The binder covers a largely acidic surface of a MoaD family protein from Eggerthellaceae. A loop rich in aspartate and glycine runs through the site, bordered by short helical stretches that offer glutamates and a few hydrophobic side chains. The binder is a nanobody, numbered sequentially along its chain, as is the target. All structures and outcomes here come from computation, so they are plausible predictions that no experiment has checked.

Target sequence: MLVKFFATYRQIAGCKSCDVPAPQDVLALMEELSKRWPEFRNLILNEDGTDKGDDVIIMVNGRHIEHLEGVATPLTEQDYVAVTPLVAGG

Starting nanobody: QVQLVESGGGLVRTGGSLRLSCAASGSIRRSNYRKWYRQAPGLQREWIATIRFNGKVRYASSVEGRFTGSRENEETVYLYLNNLEPEDTAVYYCEVTKYYRKDSYWGQGTQVTVSS

Predicted complex (target, then binder):
């Protein structure tokens, strides 16, 4: 599954895009990204494992997850995911 | 726009068990988080557990191994309290969080009293 990073997240990941085996859902993706790049952990997840929804924008196939099932949105290997910080003041 | 009702509290002896319930109604979604908190007299509200949409649960270290959270459906979750001690005496609250730093909704709580 293709994941694209934007803005400061590109620097954290060291790439504009990467291939990640499709996890079950968006929350599982956020957990896998945080394991692979530990700096993401505090940017996208809370200590209790809940998402920082106001701090990160996640698009699945061009649709913001709030218009899908939120972090419960299921993922497949054919999906295209974009991950971007919500930049206040941009 | 969300209402929450906790139930199942009561008086129980040390070593006893209870099952708390939290029923939500209104604008709720499967992806919303359901959390349990408690507040003992004179203390701040303490996070206990977060129940995710897939049924996976994270616990505070103070209750891990003794308390079990579960999800019945989109509306109803449980908290099983086992091996209760007097220190567990508190009002137990359920919360729905839609997104971090967005609307959170709370019930009025259910009293748990553990006697020696």
């Amino acid at each position: 599954m293709l994941v694209k990073f934007f803005a400061t997240y590109r620097q954290i990941a060291g790439c504009k895009s990467c291939d990640v085996p499709a996890p079950q859902d968006v929350l599982a993706l956020m957990e896998e990204l945080s394991k692979r790049w530990p700096e993401f952990r505090n940017l996208i997840l809370n200590e209790d494992g809940t998402d920082k929804g106001d701090d990160v924008i996640i698009m699945v196939n061009g649709r913001h997850i709030e218009h899908l099932e939120g972090v419960a949105t299921p993922l497949t290997e054919q999906d295209y995911v974009a991950v971007t910080p919500l930049v206040a003041g941009g | 726009q969300v209402q929450l009702v906790e139930s199942g509290g009561g008086l129980v002896r040390t070593g006893g068990s209870l099952r708390l319930s939290c029923a939500a109604s209104g604008s709720i979604r499967r992806s919303n988080y359901r959390k349990w908190y408690r507040q003992a007299p004179g203390l701040q509200r303490e996070w206990i557990a977060t129940i995710r949409f897939n049924g996976k649960v994270r616990y505070a270290s103070s209750v891990e191994g003794r308390f079990t959270g579960s999800r019945e459906n989109e509306e109803t979750v449980y908290l099983y309290l086992n091996n209760l001690e007097p220190e567990d005496t508190a009002v137990y609250y359920c919360e729905v969080t839609k997104y971090y730093r967005k609307d959170s909704y709370w019930g009025q709580g259910t009293q748990v009293t553990v006697s020696s």

Each mutant is made from, and compared with, the best design so far, which I call the template.

## Mutant 1: positions 53, 99 and 102

Note on histidine in place of Phe53, phenylalanine in place of Tyr99 and arginine in place of Lys102: predicted binding goes up. In CDR2, His53 keeps the old ring's contacts with the target's Leu27, Val71 and Ala72, and now hydrogen-bonds to Asp25. A polar ring plausibly suits this boundary between hydrophobic and acidic surface. In CDR3, residue 99 moves from the target's Gly53 to Glu66 and Gly70, while residue 102 gives up its salt bridge to Asp54. The credit cannot be divided, and all three edits enter the template.

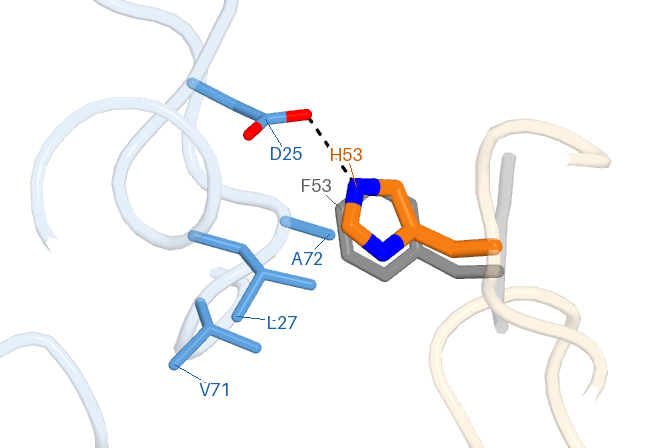
Histidine in place of Phe53 beside the target's Asp25, Leu27, Val71 and Ala72, with the old side chain gray, the new one orange and target residues blue. Here and below, any dashes link polar atoms that lie close in one sampled model; only those that persist from model to model count as bonds in the text.

## Mutant 2: positions 50 and 102

Following substitution of arginine for Thr50 and glycine for Arg102, predicted binding is sharply reduced. The model cannot place the binder reliably. The binder's Thr50, in CDR2, had hydrogen-bonded to the backbone of the target's Asp48, whereas Arg102 only grazed the surface. I suspect arginine is too bulky at 50, though the glycine could contribute. The template stands.

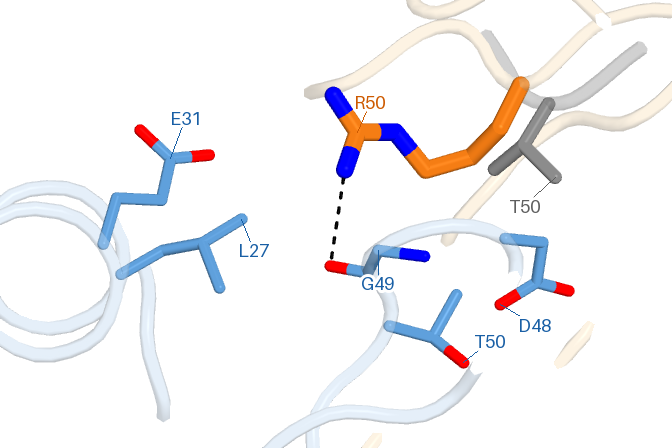
Arginine in place of the binder's Thr50, near the target's Asp48, Gly49 and Thr50.

## Mutant 3: position 54

The predicted binding call for arginine in place of Asn54 is a loss. This CDR2 asparagine had no lasting contact. Arginine reaches the target's Gln24, forms a salt bridge with Asp25 and hydrogen-bonds to the Ala72 backbone, while the binder's Tyr100 gains a hydrogen bond to the target's His64. These contacts look favorable and do not explain the result. Asn54 stays.

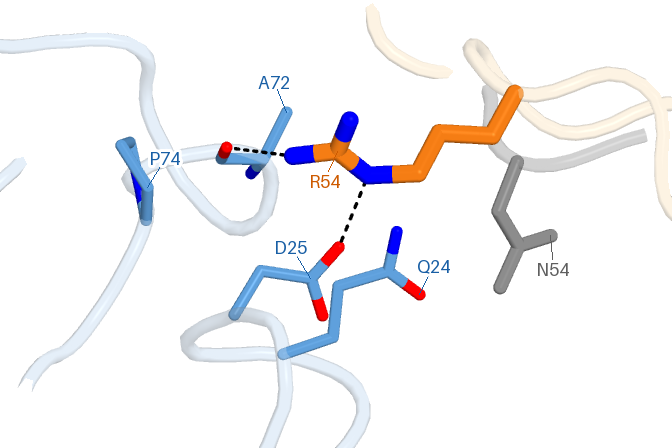
Arginine in place of Asn54, with the target's Gln24, Asp25 and Ala72.

## Mutant 4: position 33

Where glutamate is put in place of Tyr33, modelled affinity falls steeply. No dependable arrangement of the complex emerges. This CDR1 tyrosine lies against the target's Thr50 and Asp51, hydrogen-bonding to both the backbone and the side chain of Asp51. Losing that combination of ring and hydroxyl is the likely cause, perhaps aggravated by placing an acid beside an acid. The template keeps Tyr33.

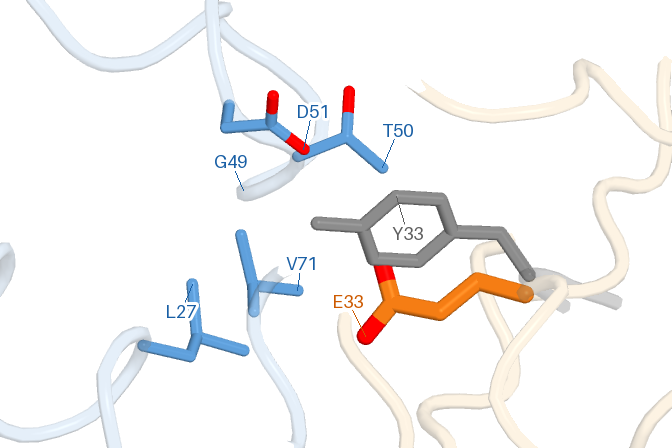
Glutamate in place of Tyr33, near the target's Thr50 and Asp51.

## Mutant 5: positions 31 and 99

Note on glycine in place of Ser31 and serine in place of Phe99: computed binding rises. Residue 31, in CDR1, only skims the target around Glu69 and Ala72 in either form. Ser99 exchanges the ring's contacts with Glu66 and Gly70 for hydrogen bonds to Asp51 and the Val71 backbone. Elsewhere, the binder's Arg30 gains a salt bridge to the target's Glu69 and a hydrogen bond to the Ala72 backbone, and Arg102 pairs with the target's Asp54. The smaller residues may let the loops settle closer. Both are carried forward.

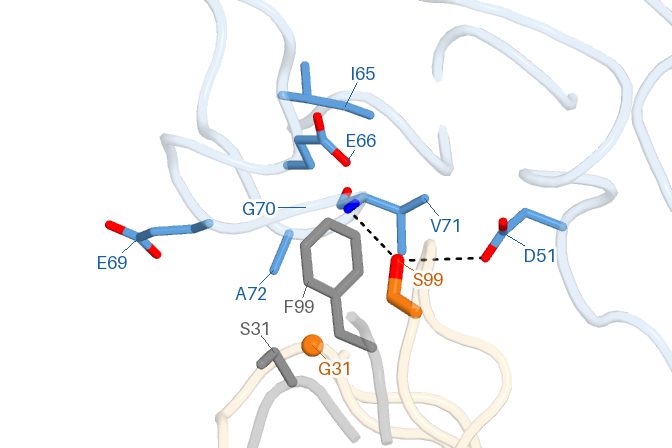
Serine in place of Phe99 and glycine in place of Ser31, with the target's Asp51, Glu69, Gly70 and Val71.

## Mutant 6: positions 52 and 102

With lysine in place of Arg52 and alanine in place of Arg102, predicted binding is reduced. In CDR2, Lys52 preserves the contact with the target's Leu27 and the salt bridge to Glu31. Ala102, short and uncharged, loses the target's Asp54 altogether. The hydrogen bonds from the binder's Ser99 to Asp51 and from Arg30 to Ala72 also disappear. Those losses could account for the decline, but neither edit is isolated, and neither is kept.

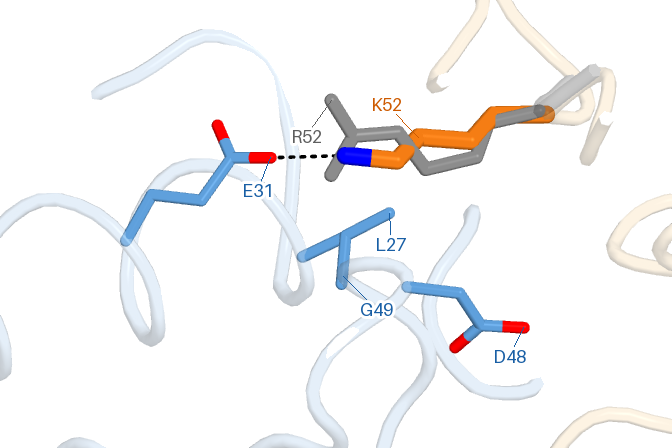
Lysine in place of Arg52, beside the target's Leu27, Glu31 and Gly49.

## Mutant 7: positions 31 and 99

For asparagine in place of Gly31 and histidine in place of Ser99, the modelled binding call is a loss. Asn31 makes fuller contact with the target's Glu69 and Ala72. His99 rests against Val71 but makes neither of serine's hydrogen bonds, which seems the likelier source of the decline. The template is unchanged.

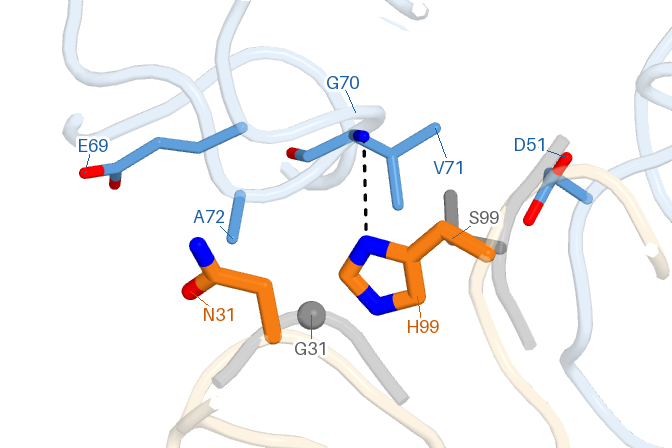
Histidine in place of Ser99 and asparagine in place of Gly31, with the target's Asp51, Glu69, Val71 and Ala72.

## Mutant 8: position 99

Where phenylalanine returns in place of Ser99, predicted affinity slips. The ring merely brushes the target's Asp51, Glu69, Gly70 and Val71. Serine's hydrogen bonds are gone, as is the one from the binder's Arg30 to the Ala72 backbone. This single edit shows that Ser99 matters in its own right, probably because a small hydroxyl can reach polar groups that a ring only covers. Serine stays.

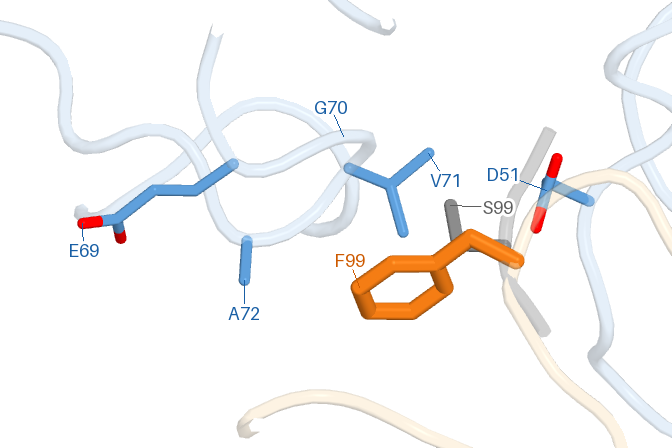
Phenylalanine in place of Ser99, near the target's Asp51, Gly70 and Val71.

## Mutant 9: positions 33 and 99

Note on lysine in place of Tyr33 and alanine in place of Ser99: predicted binding drops a long way. The model finds no convincing position for the binder. Both original residues hydrogen-bonded to the target's Asp51, and a positive charge at 33 apparently cannot make up for removing both hydroxyls and the ring. Both edits are dropped.

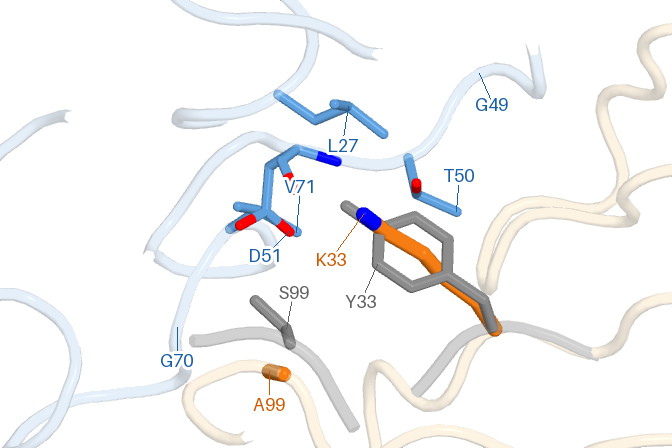
Lysine in place of Tyr33 and alanine in place of Ser99, laid onto the template's pose near the target's Thr50, Asp51 and Val71.

## Mutant 10: positions 33 and 35

With leucine in place of Tyr33 and isoleucine in place of Lys35, computed binding is greatly reduced. Again the docking is uncertain. Lys35, in CDR1, had formed a salt bridge with the target's Asp48, and these hydrocarbon side chains can reproduce neither that nor tyrosine's hydrogen bonds to Asp51. The acidic loop is presumably left short of polar partners, though Lys35's share is unknown. The template stands.

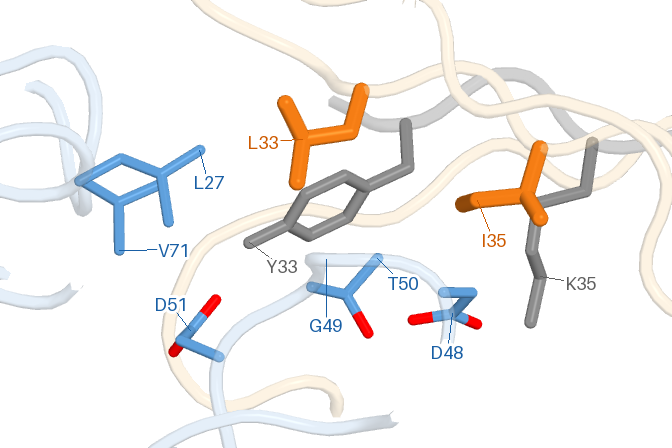
Leucine in place of Tyr33 and isoleucine in place of Lys35, with the target's Asp48, Thr50 and Asp51.

## Mutant 11: positions 29 and 33

The predicted binding call for leucine in place of Arg29 and arginine in place of Tyr33 is a heavy loss. The binder has no well-defined placement. Arg29, in CDR1, had hydrogen-bonded to the backbone of the target's Leu68, which leucine's side chain cannot do. Arginine at 33 might seem a natural partner for Asp51, but losing the tyrosine could by itself explain this result. Neither edit is retained.

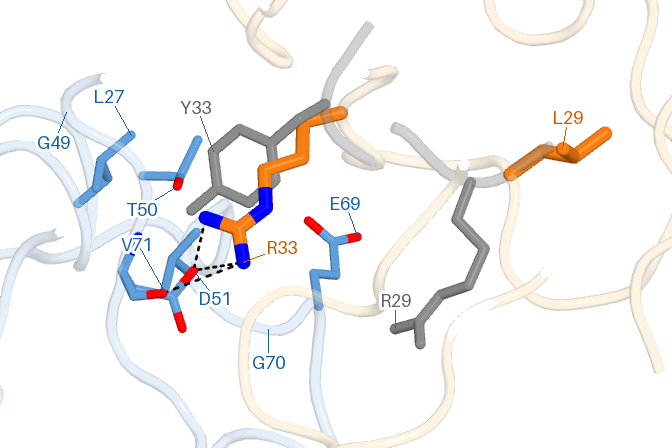
Arginine in place of Tyr33 and leucine in place of Arg29, near the target's Thr50, Asp51 and Glu69.

## Mutant 12: position 33

Where serine stands in place of Tyr33, modelled affinity falls sharply. Serine only just reaches the target's Thr50 and makes no bond to Asp51, while the binder's Ser99 loses its hydrogen bond to Val71. A hydroxyl alone is evidently insufficient. I infer that the ring both fills the space and delivers the hydroxyl to Asp51, which fits every replacement tried here. Tyr33 remains.

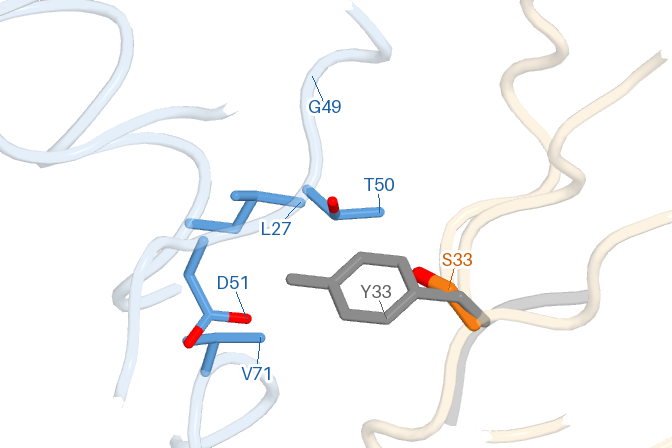
Serine in place of Tyr33, with the target's Thr50 and Asp51.

## Mutant 13: positions 50, 100 and 102

Note on isoleucine in place of Thr50, histidine in place of Tyr100 and asparagine in place of Arg102: predicted binding goes far down. Ile50 touches the target's Thr50 but gives up the hydrogen bond to Asp48. In CDR3, His100 keeps tyrosine's contacts with the target's Gly53, His64 and Ile65 and bonds to Asp51 through its backbone, but no longer reaches Val56 or Val71. Asn102 trades the salt bridge to Asp54 for a hydrogen bond. Each change could cost something, and none is kept.

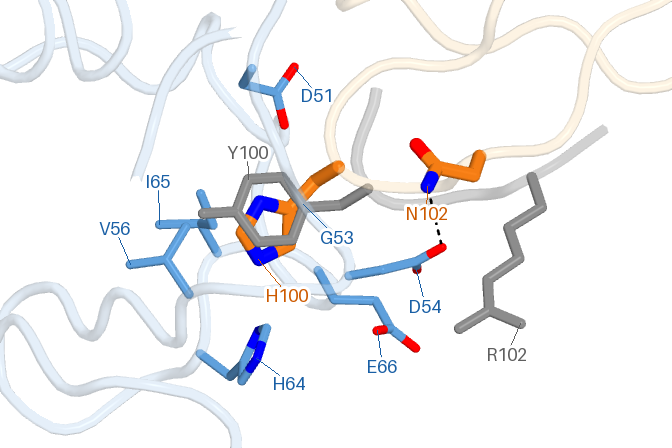
Histidine in place of Tyr100 and asparagine in place of Arg102, with the target's Asp51, Asp54, Val56, His64 and Ile65.

## Mutant 14: position 56

With arginine in place of Lys56, predicted binding is essentially unaltered. This CDR2 lysine has no persistent contact in the template, and arginine only grazes the target's Glu31. Exchanging one long positive side chain for another at the rim seems to matter little, so lysine stays.

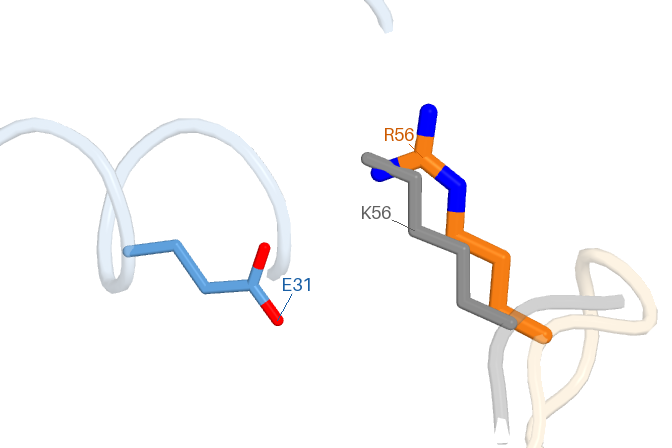
Arginine in place of Lys56, near the target's Glu31.

## Mutant 15: positions 52 and 54

For aspartate in place of Arg52 and arginine in place of Asn54, the computed binding call is a gain. Asp52 still touches the target's Leu27 but now puts a like charge near Glu31. Arg54 takes over the salt bridge to Glu31 and also lies against Leu27. The binder's Thr50 shifts its hydrogen bond from the backbone to the side chain of the target's Asp48, and Ser99 lets go of Asp51.

In mutant 3, with Arg52 present, Arg54 pointed toward the target's Asp25 instead and lowered predicted binding. Removing Arg52 may free the place beside Glu31, and aspartate may help hold the new arginine there, although Asp52 is never tested alone. The pair enters the template.

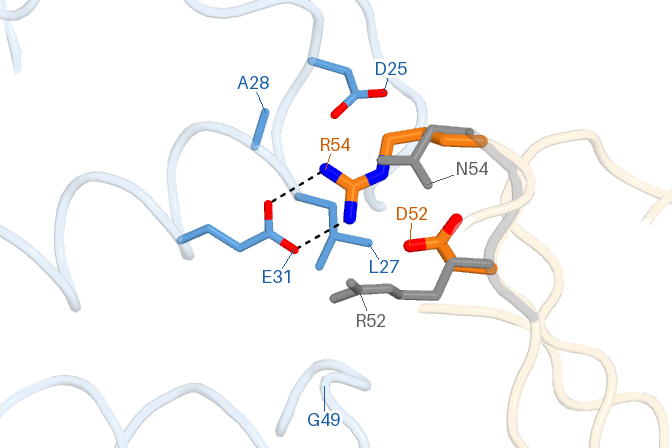
Aspartate in place of Arg52 and arginine in place of Asn54, with the target's Asp25, Leu27 and Glu31.

## Mutant 16: position 31

Where aspartate goes in place of Gly31, predicted affinity climbs. Glycine only skimmed the target's Glu69, Val71 and Ala72, whereas aspartate sits against Glu69 and Gly70. Closer contact may help, but an acid beside a glutamate is an unexpected gain, and Asn31 also added contact in a mutant that fared worse. The contacts give only a partial explanation. Asp31 is carried forward.

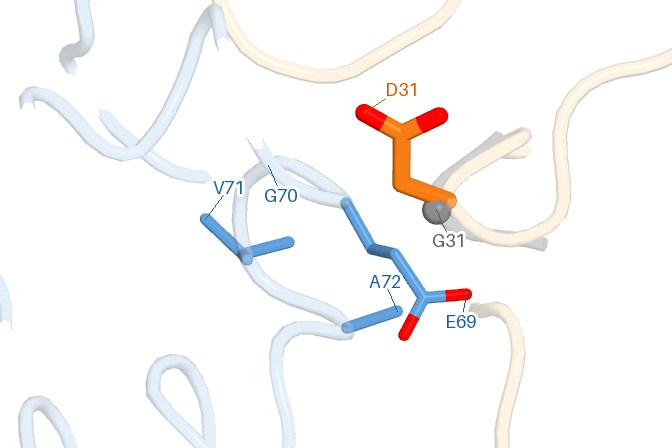
Aspartate in place of Gly31, beside the target's Glu69 and Gly70.

## Mutant 17: positions 30, 50 and 58

Note on lysine in place of Arg30, proline in place of Thr50 and tyrosine in place of Arg58: modelled binding goes down. Lys30 still touches the target's Ala72 but loses the salt bridge to Glu69. Pro50 stays against Asp48 without threonine's hydrogen bond. Tyr58, in CDR2, keeps its Asp48 contact and adds Gly49 and a hydrogen bond to Glu31. The lost polar interactions probably outweigh these additions, and the template stands.

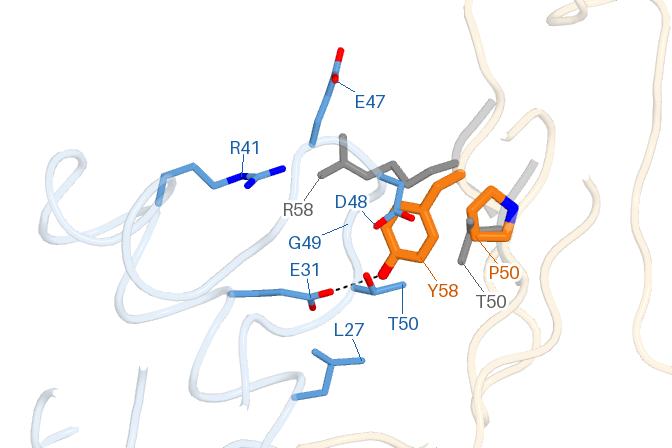
Tyrosine in place of Arg58 and proline in place of the binder's Thr50, with the target's Glu31, Asp48 and Gly49.

## The resulting design

The best design overall is mutant 16, which carries Asp31, Asp52, His53, Arg54, Ser99 and Arg102. It is predicted to bind far better than the starting nanobody, and its interface is modelled with confidence.

Final sequence: QVQLVESGGGLVRTGGSLRLSCAASGSIRRDNYRKWYRQAPGLQREWIATIDHRGKVRYASSVEGRFTGSRENEETVYLYLNNLEPEDTAVYYCEVTKSYRRDSYWGQGTQVTVSS

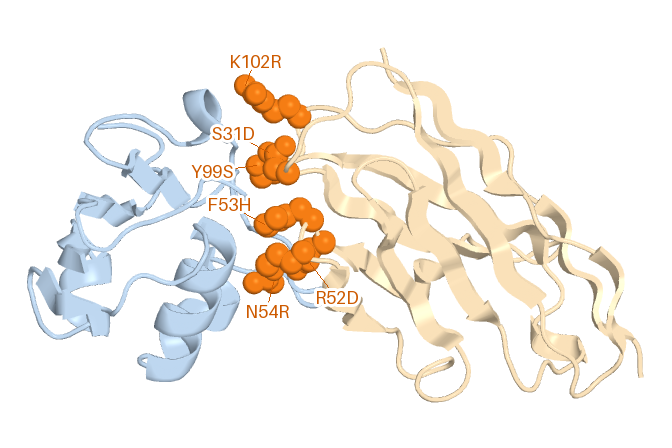
The whole final complex, with the target pale blue, the binder pale orange and side chains that differ from the start as orange spheres.

## What this target wants

The predictions favor polar partners of the right length for the target's acidic loop. Tyr33 is the clearest requirement, covering the target's Thr50 and bonding to Asp51. The target's Asp48 takes a salt bridge from Lys35 and a hydrogen bond from the binder's Thr50, with Arg58 and framework Trp47 alongside. In CDR3, the model prefers a small hydroxyl at 99, bonded to the target's Val71 backbone. Tyrosine at 100, against the target's Gly53, His64 and Ile65, also looks worth keeping, though it is never changed alone.

Around the target's Leu27, the favored arrangement is a polar ring at 53 bonding to Asp25, and Arg54, accompanied by Asp52, pairing with Glu31. Lys56 also pairs with Glu31 in the final model. The target's Glu69 is met by Arg30, with Asp31 close by.

The predictions argue against replacing Tyr33 or putting a ring back at 99, and, less directly, against removing the hydroxyl at 50. They also discourage adding positive charge simply because the surface is acidic: an arginine seems to help only where its neighbors let it reach a suitable partner.